# A nanobody against the toxin RelE2, one side chain at a time

The target is toxin RelE2 from Pseudomonadota, possibly a single domain of it: MTVGIEVIWLPVAIEQLLSIIDHISGDNPVAAVELAQTIRAAADTLTRYPNRYRAGRINGTRELVVKPNYIIVYRVTDRVEILRVRHARRQHL

The starting nanobody is: EVQLLESGGGEVQPGGSLRLSCAASGSPVSSYTMSWYRQAPGKQREWVSTINRYGITFYAESVKGRFTISRDNAKNTLYLQMSSLRAEDTAVYYCARVEKSPVGDLLYVDYWGQGTLVTVKP

This is the structural model for those sequences.
């Protein structure tokens, strides 16, 4: 059985994901759960496709865009390291 | 003063179950995002699970389907039900209260418990 590359979430990335979800949970808890699942599923694709997504703004990083407006910033070494999860800024659309 | 006191750790065989408890004082668990973290010997502390103040739960992929976070607001206690335990689950488990940063939208841990040791025998 082929095993994909390991994905590790850095503490700050976990904190950012939890903060995003907490922000949404008060007004729309169903959307919060769905977004959390969507972000986690997108990160899991990196086990098999670590280099599929665009180069990040910071040298050595890559960015996975998750609908509607979130970005997973990660780095590929001997494993995938999730560095940040952030909201995409409107002015960069 | 907020205090978090973990209990329920111990030794267990692979495939076994344990329930960890975190008794809180000085702060209602229902008003805060609460998390479990763990730290194995020689490794960095690792996020395990979170229940936010609206009751929405999240799990690290390594524990999803095996662990369940919950709380009992009347007892002011956070729980982690662990099942199908594996050797890699051996760690000191910490209860954490999570607060919103006054600057930006980040959440951070403002109170940690002292930890409770879980050992899954090989």
């Amino acid at each position: 059985m082929t095993v994909g590359i390991e994905v590790i979430w850095l503490p700050v990335a976990i904190e950012q994901l939890l903060s995003i979800i907490d922000h949404i949970s008060g007004d729309n808890p169903v959307a919060a759960v769905e977004l959390a699942q969507t972000i986690r599923a997108a990160a899991d694709t990196l086990t098999r496709y670590p280099n599929r997504y665009r180069a990040g703004r910071i040298n050595g990083t890559r960015e996975l865009v998750v609908k509607p407006n979130y970005i997973i910033v990660y780095r590929v070494t001997d494993r995938v390291e999730i560095l940040r999860v952030r909201h995409a800024r409107r002015q960069h659309l | 003063e907020v205090q978090l006191l973990e209990s329920g750790g111990g030794e267990v065989q692979p495939g076994g179950s344990l329930r960890l408890s975190c008794a809180a004082s000085g702060s209602p668990v229902s008003s805060y995002t609460m998390s479990w973290y763990r730290q194995a010997p020689g490794k960095q502390r690792e996020w395990v699970s979170t229940i936010n103040r609206y009751g929405i739960t999240f799990y690290a992929e390594s524990v999803k389907g095996r662990f369940t976070i919950s709380r009992d607001n009347a007892k002011n206690t956070l729980y982690l039900q662990m099942s199908s335990l594996r050797a890699e689950d051996t760690a000191v488990y910490y209860c954490a209260r999570v607060e919103k940063s006054p600057v930006g939208d980040l959440l951070y841990v403002d109170y940690w418990g002292q930890g409770t040791l879980v050992t899954v025998k090989p």

The site is a helical face of the target. The nanobody's CDR2 covers a hydrophobic patch around target L18 and I21 and makes polar contacts with target D22 and S25. CDR3 lies along target Q16, L18 and S19, while framework residue W47 rests against target I14.

Residues are numbered sequentially along each chain, not by an antibody scheme. All structures and binding changes here are computer predictions, not laboratory measurements. Each mutant is made from the best design so far and compared with it.

## CDR2 and the surface around target L18

Q: What does T50→I do in the nanobody's CDR2?

A: It is expected to hurt. T50 sits against target L18, but with isoleucine the nanobody cannot be placed on the target with confidence. Isoleucine adds bulk and removes a hydroxyl group, and either change could be responsible. T50 stays.

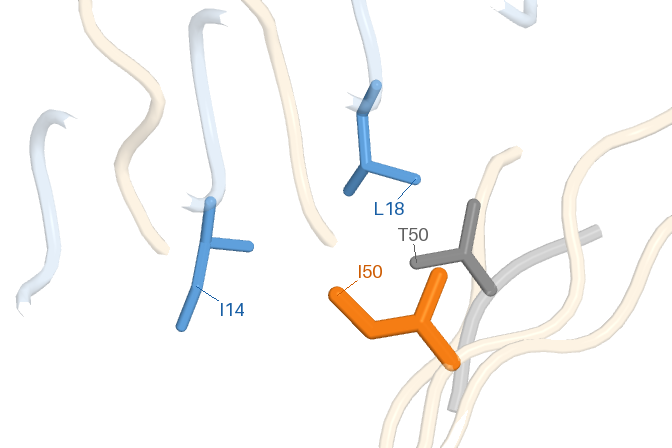
T50→I beside target I14 and L18, with the old side chain in gray, the new one in orange and target residues in blue. The close-ups each come from a single predicted structure, whose polar contacts are dashed; only those that persist from model to model count as bonds in the text.

Q: How does N52→E, further along CDR2, fare?

A: Predicted affinity is lower. N52 forms a hydrogen bond with target S25, whereas the glutamate mutant has no reliable modelled complex. A longer, charged side chain may fit poorly where a short, neutral amide sits, and the asparagine remains.

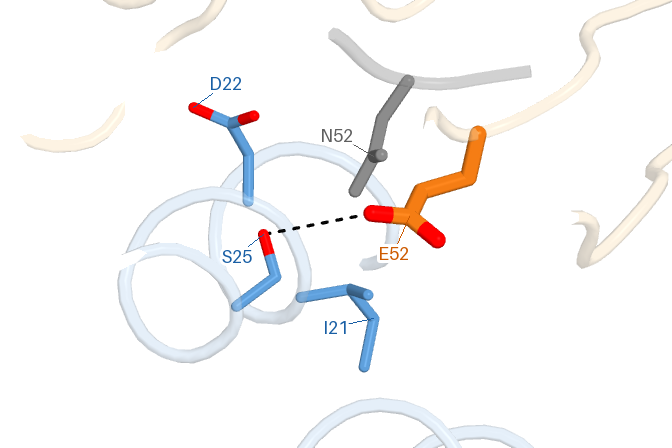
N52→E with target I21, D22 and S25.

Q: What happens with F58→I, which replaces a CDR2 ring with a branched chain?

A: This is expected to help. F58 touches target L18, I21 and A36, while I58 touches only I21, and binder I56 also loses its contact with target S25. The contacts alone do not explain the gain, though a smaller side chain may let the surfaces settle together more comfortably. I58 is carried forward.

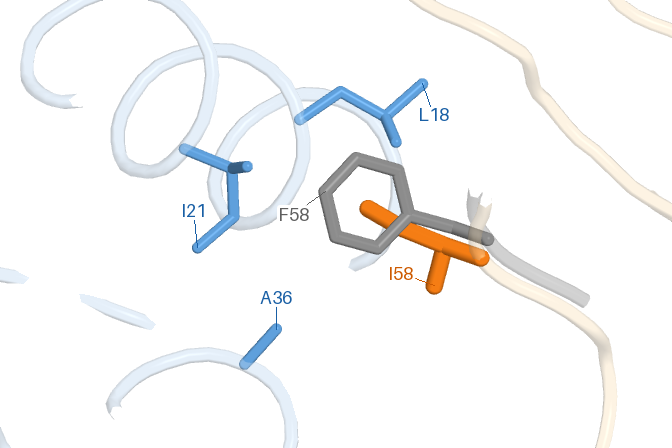
F58→I with target L18, I21 and A36.

Q: And if T50→F puts a ring at binder position 50?

A: Predicted affinity drops, so threonine is kept. Phenylalanine preserves the contact with target L18 and also reaches I21. As with isoleucine, the added bulk or the missing hydroxyl may cost more than the hydrophobic surface repays.

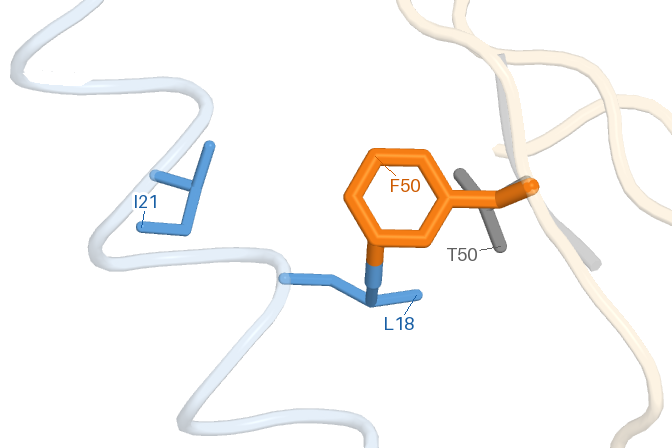
T50→F with target L18 and I21.

## CDR3 and CDR2 along the target helix

Q: What is the effect of D105→H in CDR3?

A: Predicted affinity is about the same. D105 has a hydrogen bond to target S19 that involves the backbone, while H105 only grazes that serine. Neither the bond nor the negative charge appears decisive in this design, which retains D105.

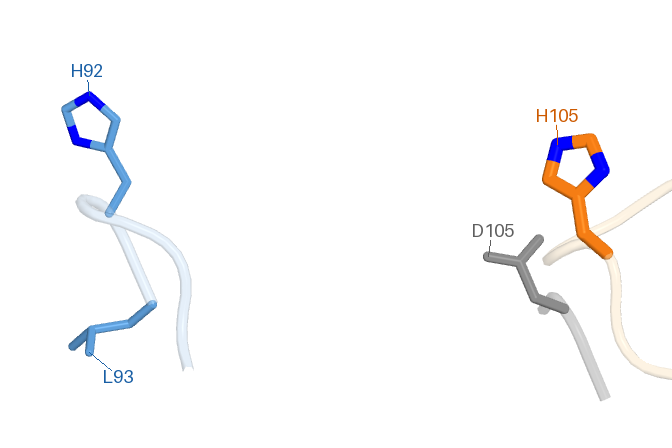
D105→H with target H92 and L93.

Q: How does I58→M, a flexible chain in CDR2, compare?

A: It is expected to make little difference. Methionine keeps isoleucine's contact with target I21 and extends to L18. The position seems to accept either non-aromatic hydrophobic side chain, and I58 stays.

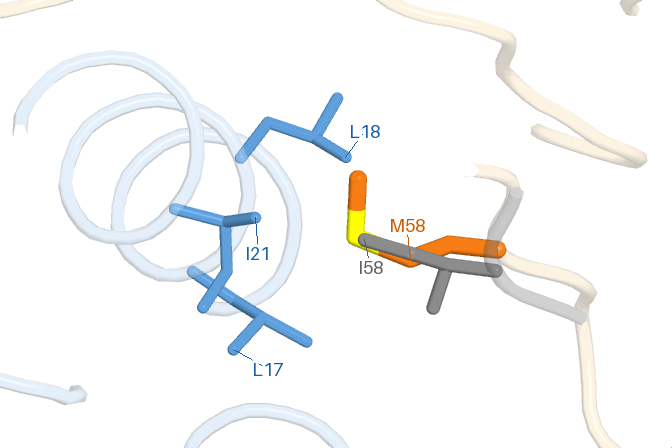
I58→M with target L17, L18 and I21.

Q: What follows from L106→R in CDR3?

A: Predicted affinity is higher, and this mutant becomes the best design so far. Leucine touches only target Q16, whereas arginine lies along V12, E15 and Q16 and forms a salt bridge with E15. Binder L107 also gains a hydrogen bond from its backbone to that of target E15, while the bond between binder D105 and target S19 is lost. Arginine probably suits this spot because its long stem supplies packing while its positive tip meets an acidic partner.

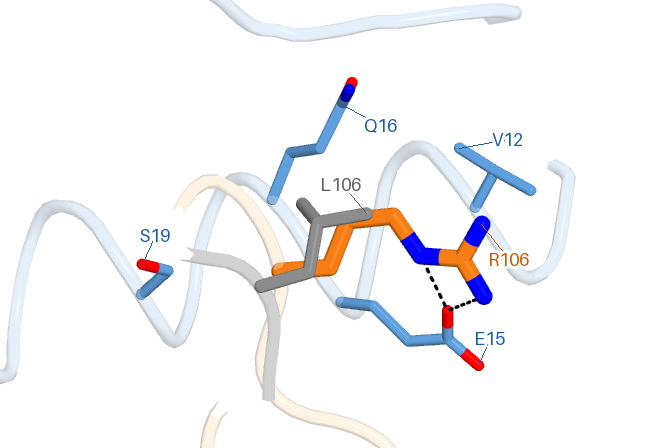
L106→R with target V12, E15, Q16 and S19.

Q: What about L107→Y, next door in CDR3?

A: It is expected to hurt badly. L107 nestles against target L18, S19 and D22. Tyrosine keeps those contacts and adds a hydrogen bond to D22, and binder D105 regains its bond to target S19. However, the backbone bond to target E15 disappears, as does the packing of binder R106 against E15. The larger ring may shift the loop away from that glutamate, so new hydrogen bonds need not mean a net gain. L107 remains.

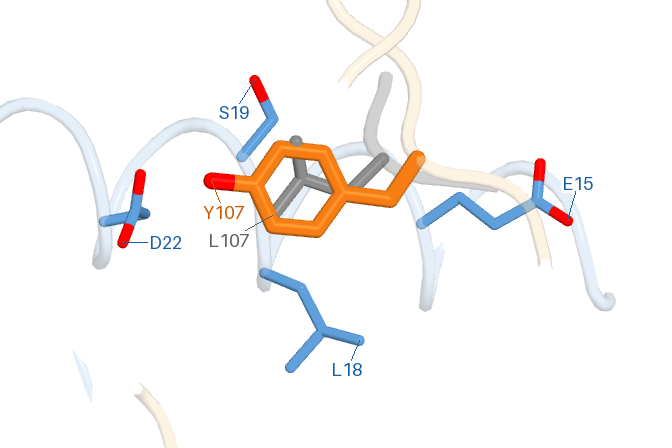
L107→Y with target E15, L18, S19 and D22.

Q: Back in CDR2, where does T50→L lead?

A: Predicted affinity is far lower. The complex in which T50 meets target L18 gives way to one too uncertain to interpret. Isoleucine, phenylalanine and leucine all trail threonine, which suggests that this position needs something small or partly polar despite its hydrophobic neighbour.

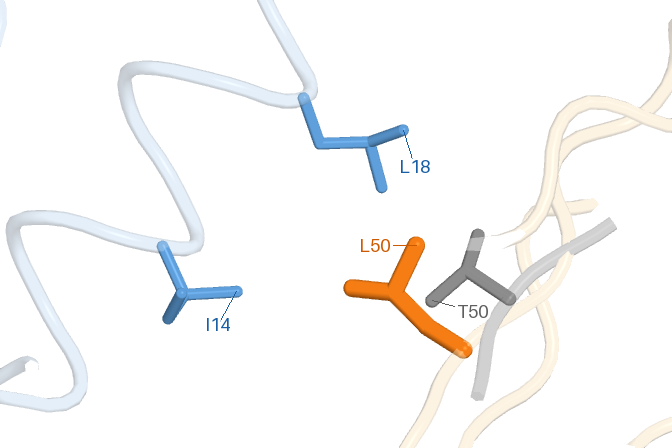
T50→L with target I14 and L18.

## The polar residues from target S19 to S25

Q: How does the design respond to R53→W in CDR2?

A: Its predicted affinity falls steeply. R53 forms a salt bridge with target D22, which tryptophan cannot make, and the mutant has no dependable placement on the target. The lost charge is a likely cause, although the bulky ring may contribute. R53 is kept.

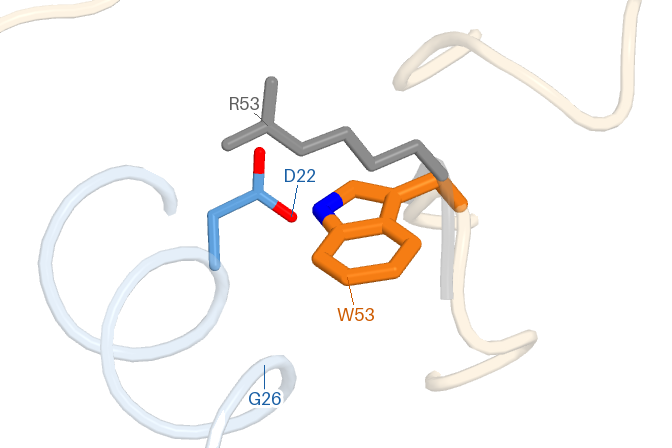
R53→W with target D22 and G26.

Q: What does D105→S do in CDR3?

A: The mutation is expected to hurt. In the best design so far, D105 merely brushes target E15, Q16 and S19. With serine, the backbone hydrogen bond to S19 returns, but binder R106 no longer lies against target V12 and E15, and binder L107 loses its backbone bond to E15. Since histidine is tolerated before R106 is present, the cost may come from a change in loop shape more than from the lost charge. D105 stays.

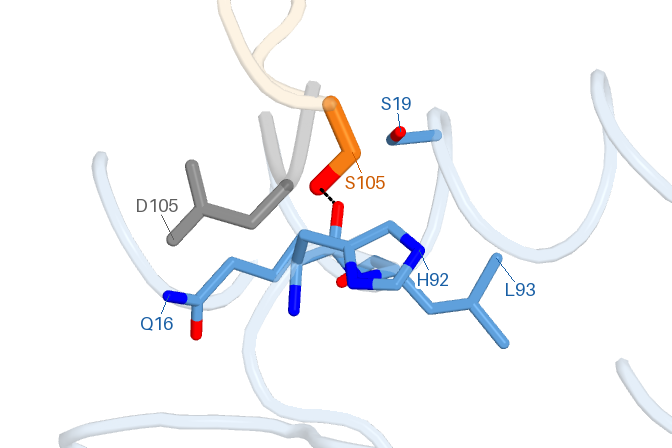
D105→S with target Q16, S19, H92 and L93.

Q: Suppose N52→S shortens a CDR2 side chain. What then?

A: Predicted affinity is much lower, and the mutation is dropped. No trustworthy arrangement of the two proteins emerges, so the new contacts are unknown. Serine can form hydrogen bonds, but it may be too short to reach target S25 as asparagine does.

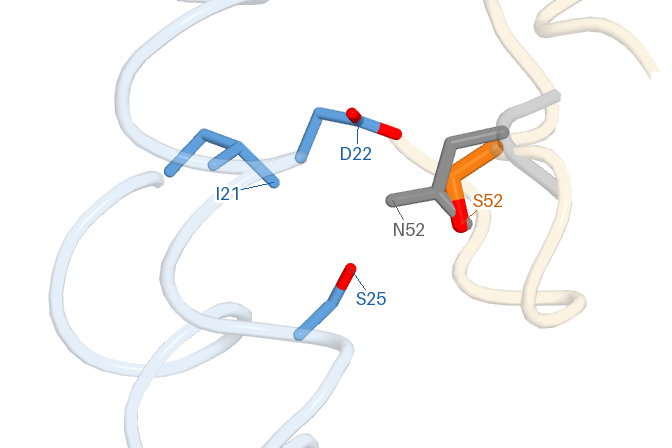
N52→S with target I21, D22 and S25.

Q: And N52→D, which swaps the amide for an acid of similar shape?

A: This is expected to hurt as well. Aspartate preserves the hydrogen bond to target S25, so that contact does not explain the loss. A negative charge near target D22 may be unwelcome, as it may be with glutamate. Taken with serine, these mutants suggest that both the length and the neutral amide of N52 matter.

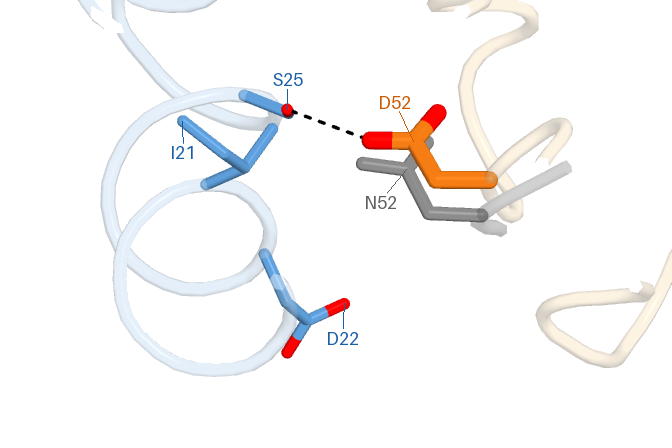
N52→D with target I21, D22 and S25.

## Around target E15 and L18

Q: What comes of V98→R, near the start of CDR3?

A: Predicted affinity is far higher, and R98 is carried forward. Valine makes no consistent contact with the target, whereas arginine reaches target L18. Its long hydrocarbon stem probably helps cover that leucine. The positive charge may also suit the neighbourhood of target E15, but no salt bridge is seen for R98.

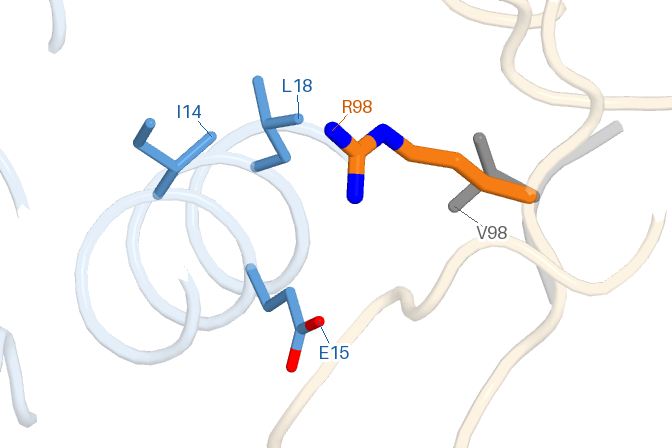
V98→R with target I14, E15 and L18.

Q: How does another CDR3 arginine, Y108→R, fare?

A: Predicted affinity hardly moves. Y108 only skims target E15, while arginine settles against it without forming a salt bridge. Binder P102 gains contact with target S19, and binder D105 both touches and hydrogen-bonds to target Q16. In exchange, binder G104 loses its backbone hydrogen bond to target S19, and binder L107 loses contact with target D22. The gains and losses may cancel, and Y108 stays.

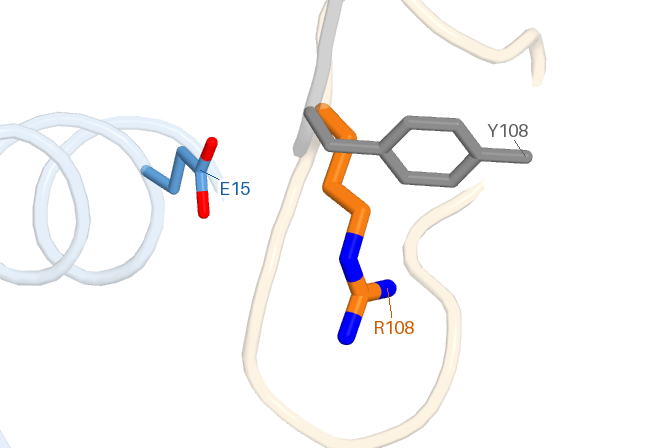
Y108→R with target E15.

Q: What does V103→S change in the middle of CDR3?

A: It is expected neither to help nor to hurt. Neither valine nor serine holds a lasting contact with the target, which probably explains why a switch from hydrophobic to polar matters so little. V103 is retained.

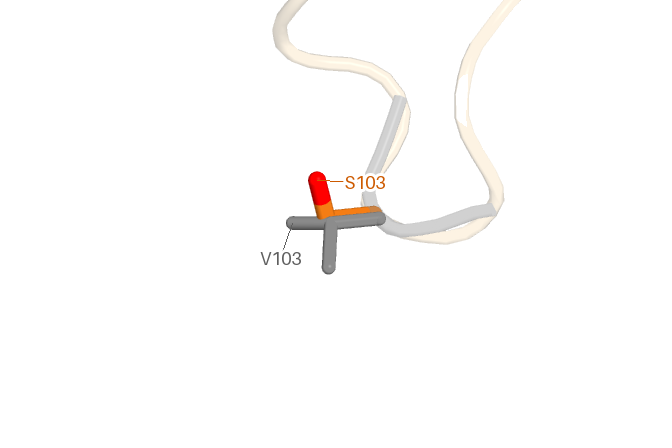
V103→S, with no target residue close enough to be drawn.

Q: What happens when I58→L moves a branch point in CDR2?

A: Predicted affinity is essentially unchanged, so I58 remains. Leucine touches target L17 and L18 in place of I21. Isoleucine, methionine and leucine fare alike with different contacts, suggesting that the kind of side chain matters more here than its exact partner.

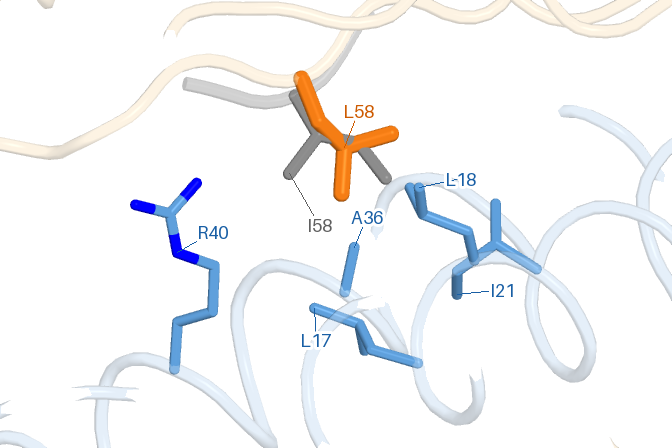
I58→L with target L17, L18, I21, A36 and R40.

Q: What is the result of Y108→I in CDR3?

A: Predicted affinity stays level. Isoleucine makes fuller contact with target E15 than tyrosine does, while binder G104 loses its backbone hydrogen bond to target S19. Position 108 appears to tolerate aromatic, charged and aliphatic side chains, and the tyrosine is left in place.

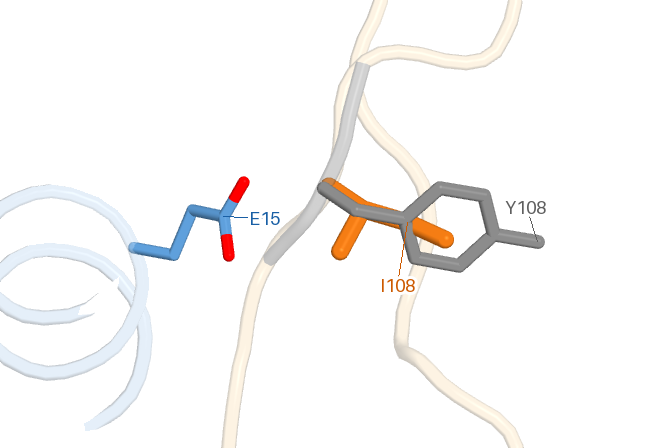
Y108→I with target E15.

## The whole interface

The best design overall carries F58→I + V98→R + L106→R, and its predicted affinity is far higher than that of the starting nanobody. Its interface is modelled with confidence.

Its sequence is: EVQLLESGGGEVQPGGSLRLSCAASGSPVSSYTMSWYRQAPGKQREWVSTINRYGITIYAESVKGRFTISRDNAKNTLYLQMSSLRAEDTAVYYCARREKSPVGDRLYVDYWGQGTLVTVKP

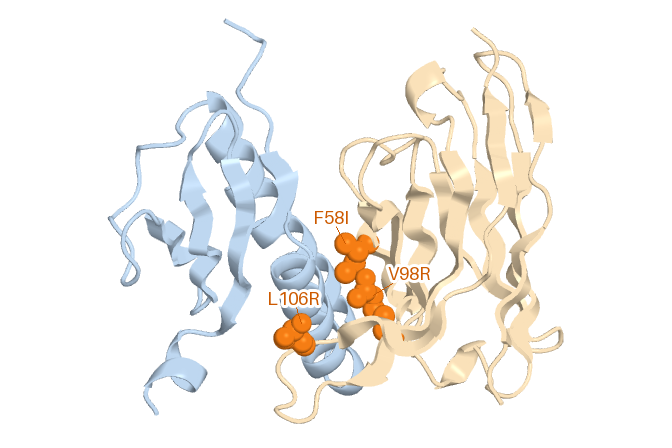
The final complex, with the target in pale blue, the binder in pale orange and the side chains from F58→I + V98→R + L106→R as orange spheres.

In CDR3, the predictions favor long side chains that reach the target helix: R98 against target L18, and R106 along target V12 and E15, with a salt bridge to the latter. They also favor leucine at binder position 107, lying across target L18, S19 and D22 while its backbone bonds to that of E15. Binder positions 103 and 108 tolerate the replacements tried.

In CDR2, the predictions favor a small threonine at 50 against target L18, a neutral asparagine at 52 for target S25, and a positive arginine at 53 for target D22. Binder position 58 does best with a medium-sized, non-aromatic hydrophobic side chain. Binder W47, Y54 and I56 add packing, and Y59 has a backbone hydrogen bond to target R40, but these positions are untested. So is binder E61, which lies near the like-charged target D44.

The predictions argue against larger hydrophobic residues at binder position 50, an acid or a shorter side chain at 52, and tryptophan in place of the charge at 53. They also disfavor serine at 105 and tyrosine at 107, both of which gain hydrogen bonds elsewhere while giving up CDR3 contacts with target E15.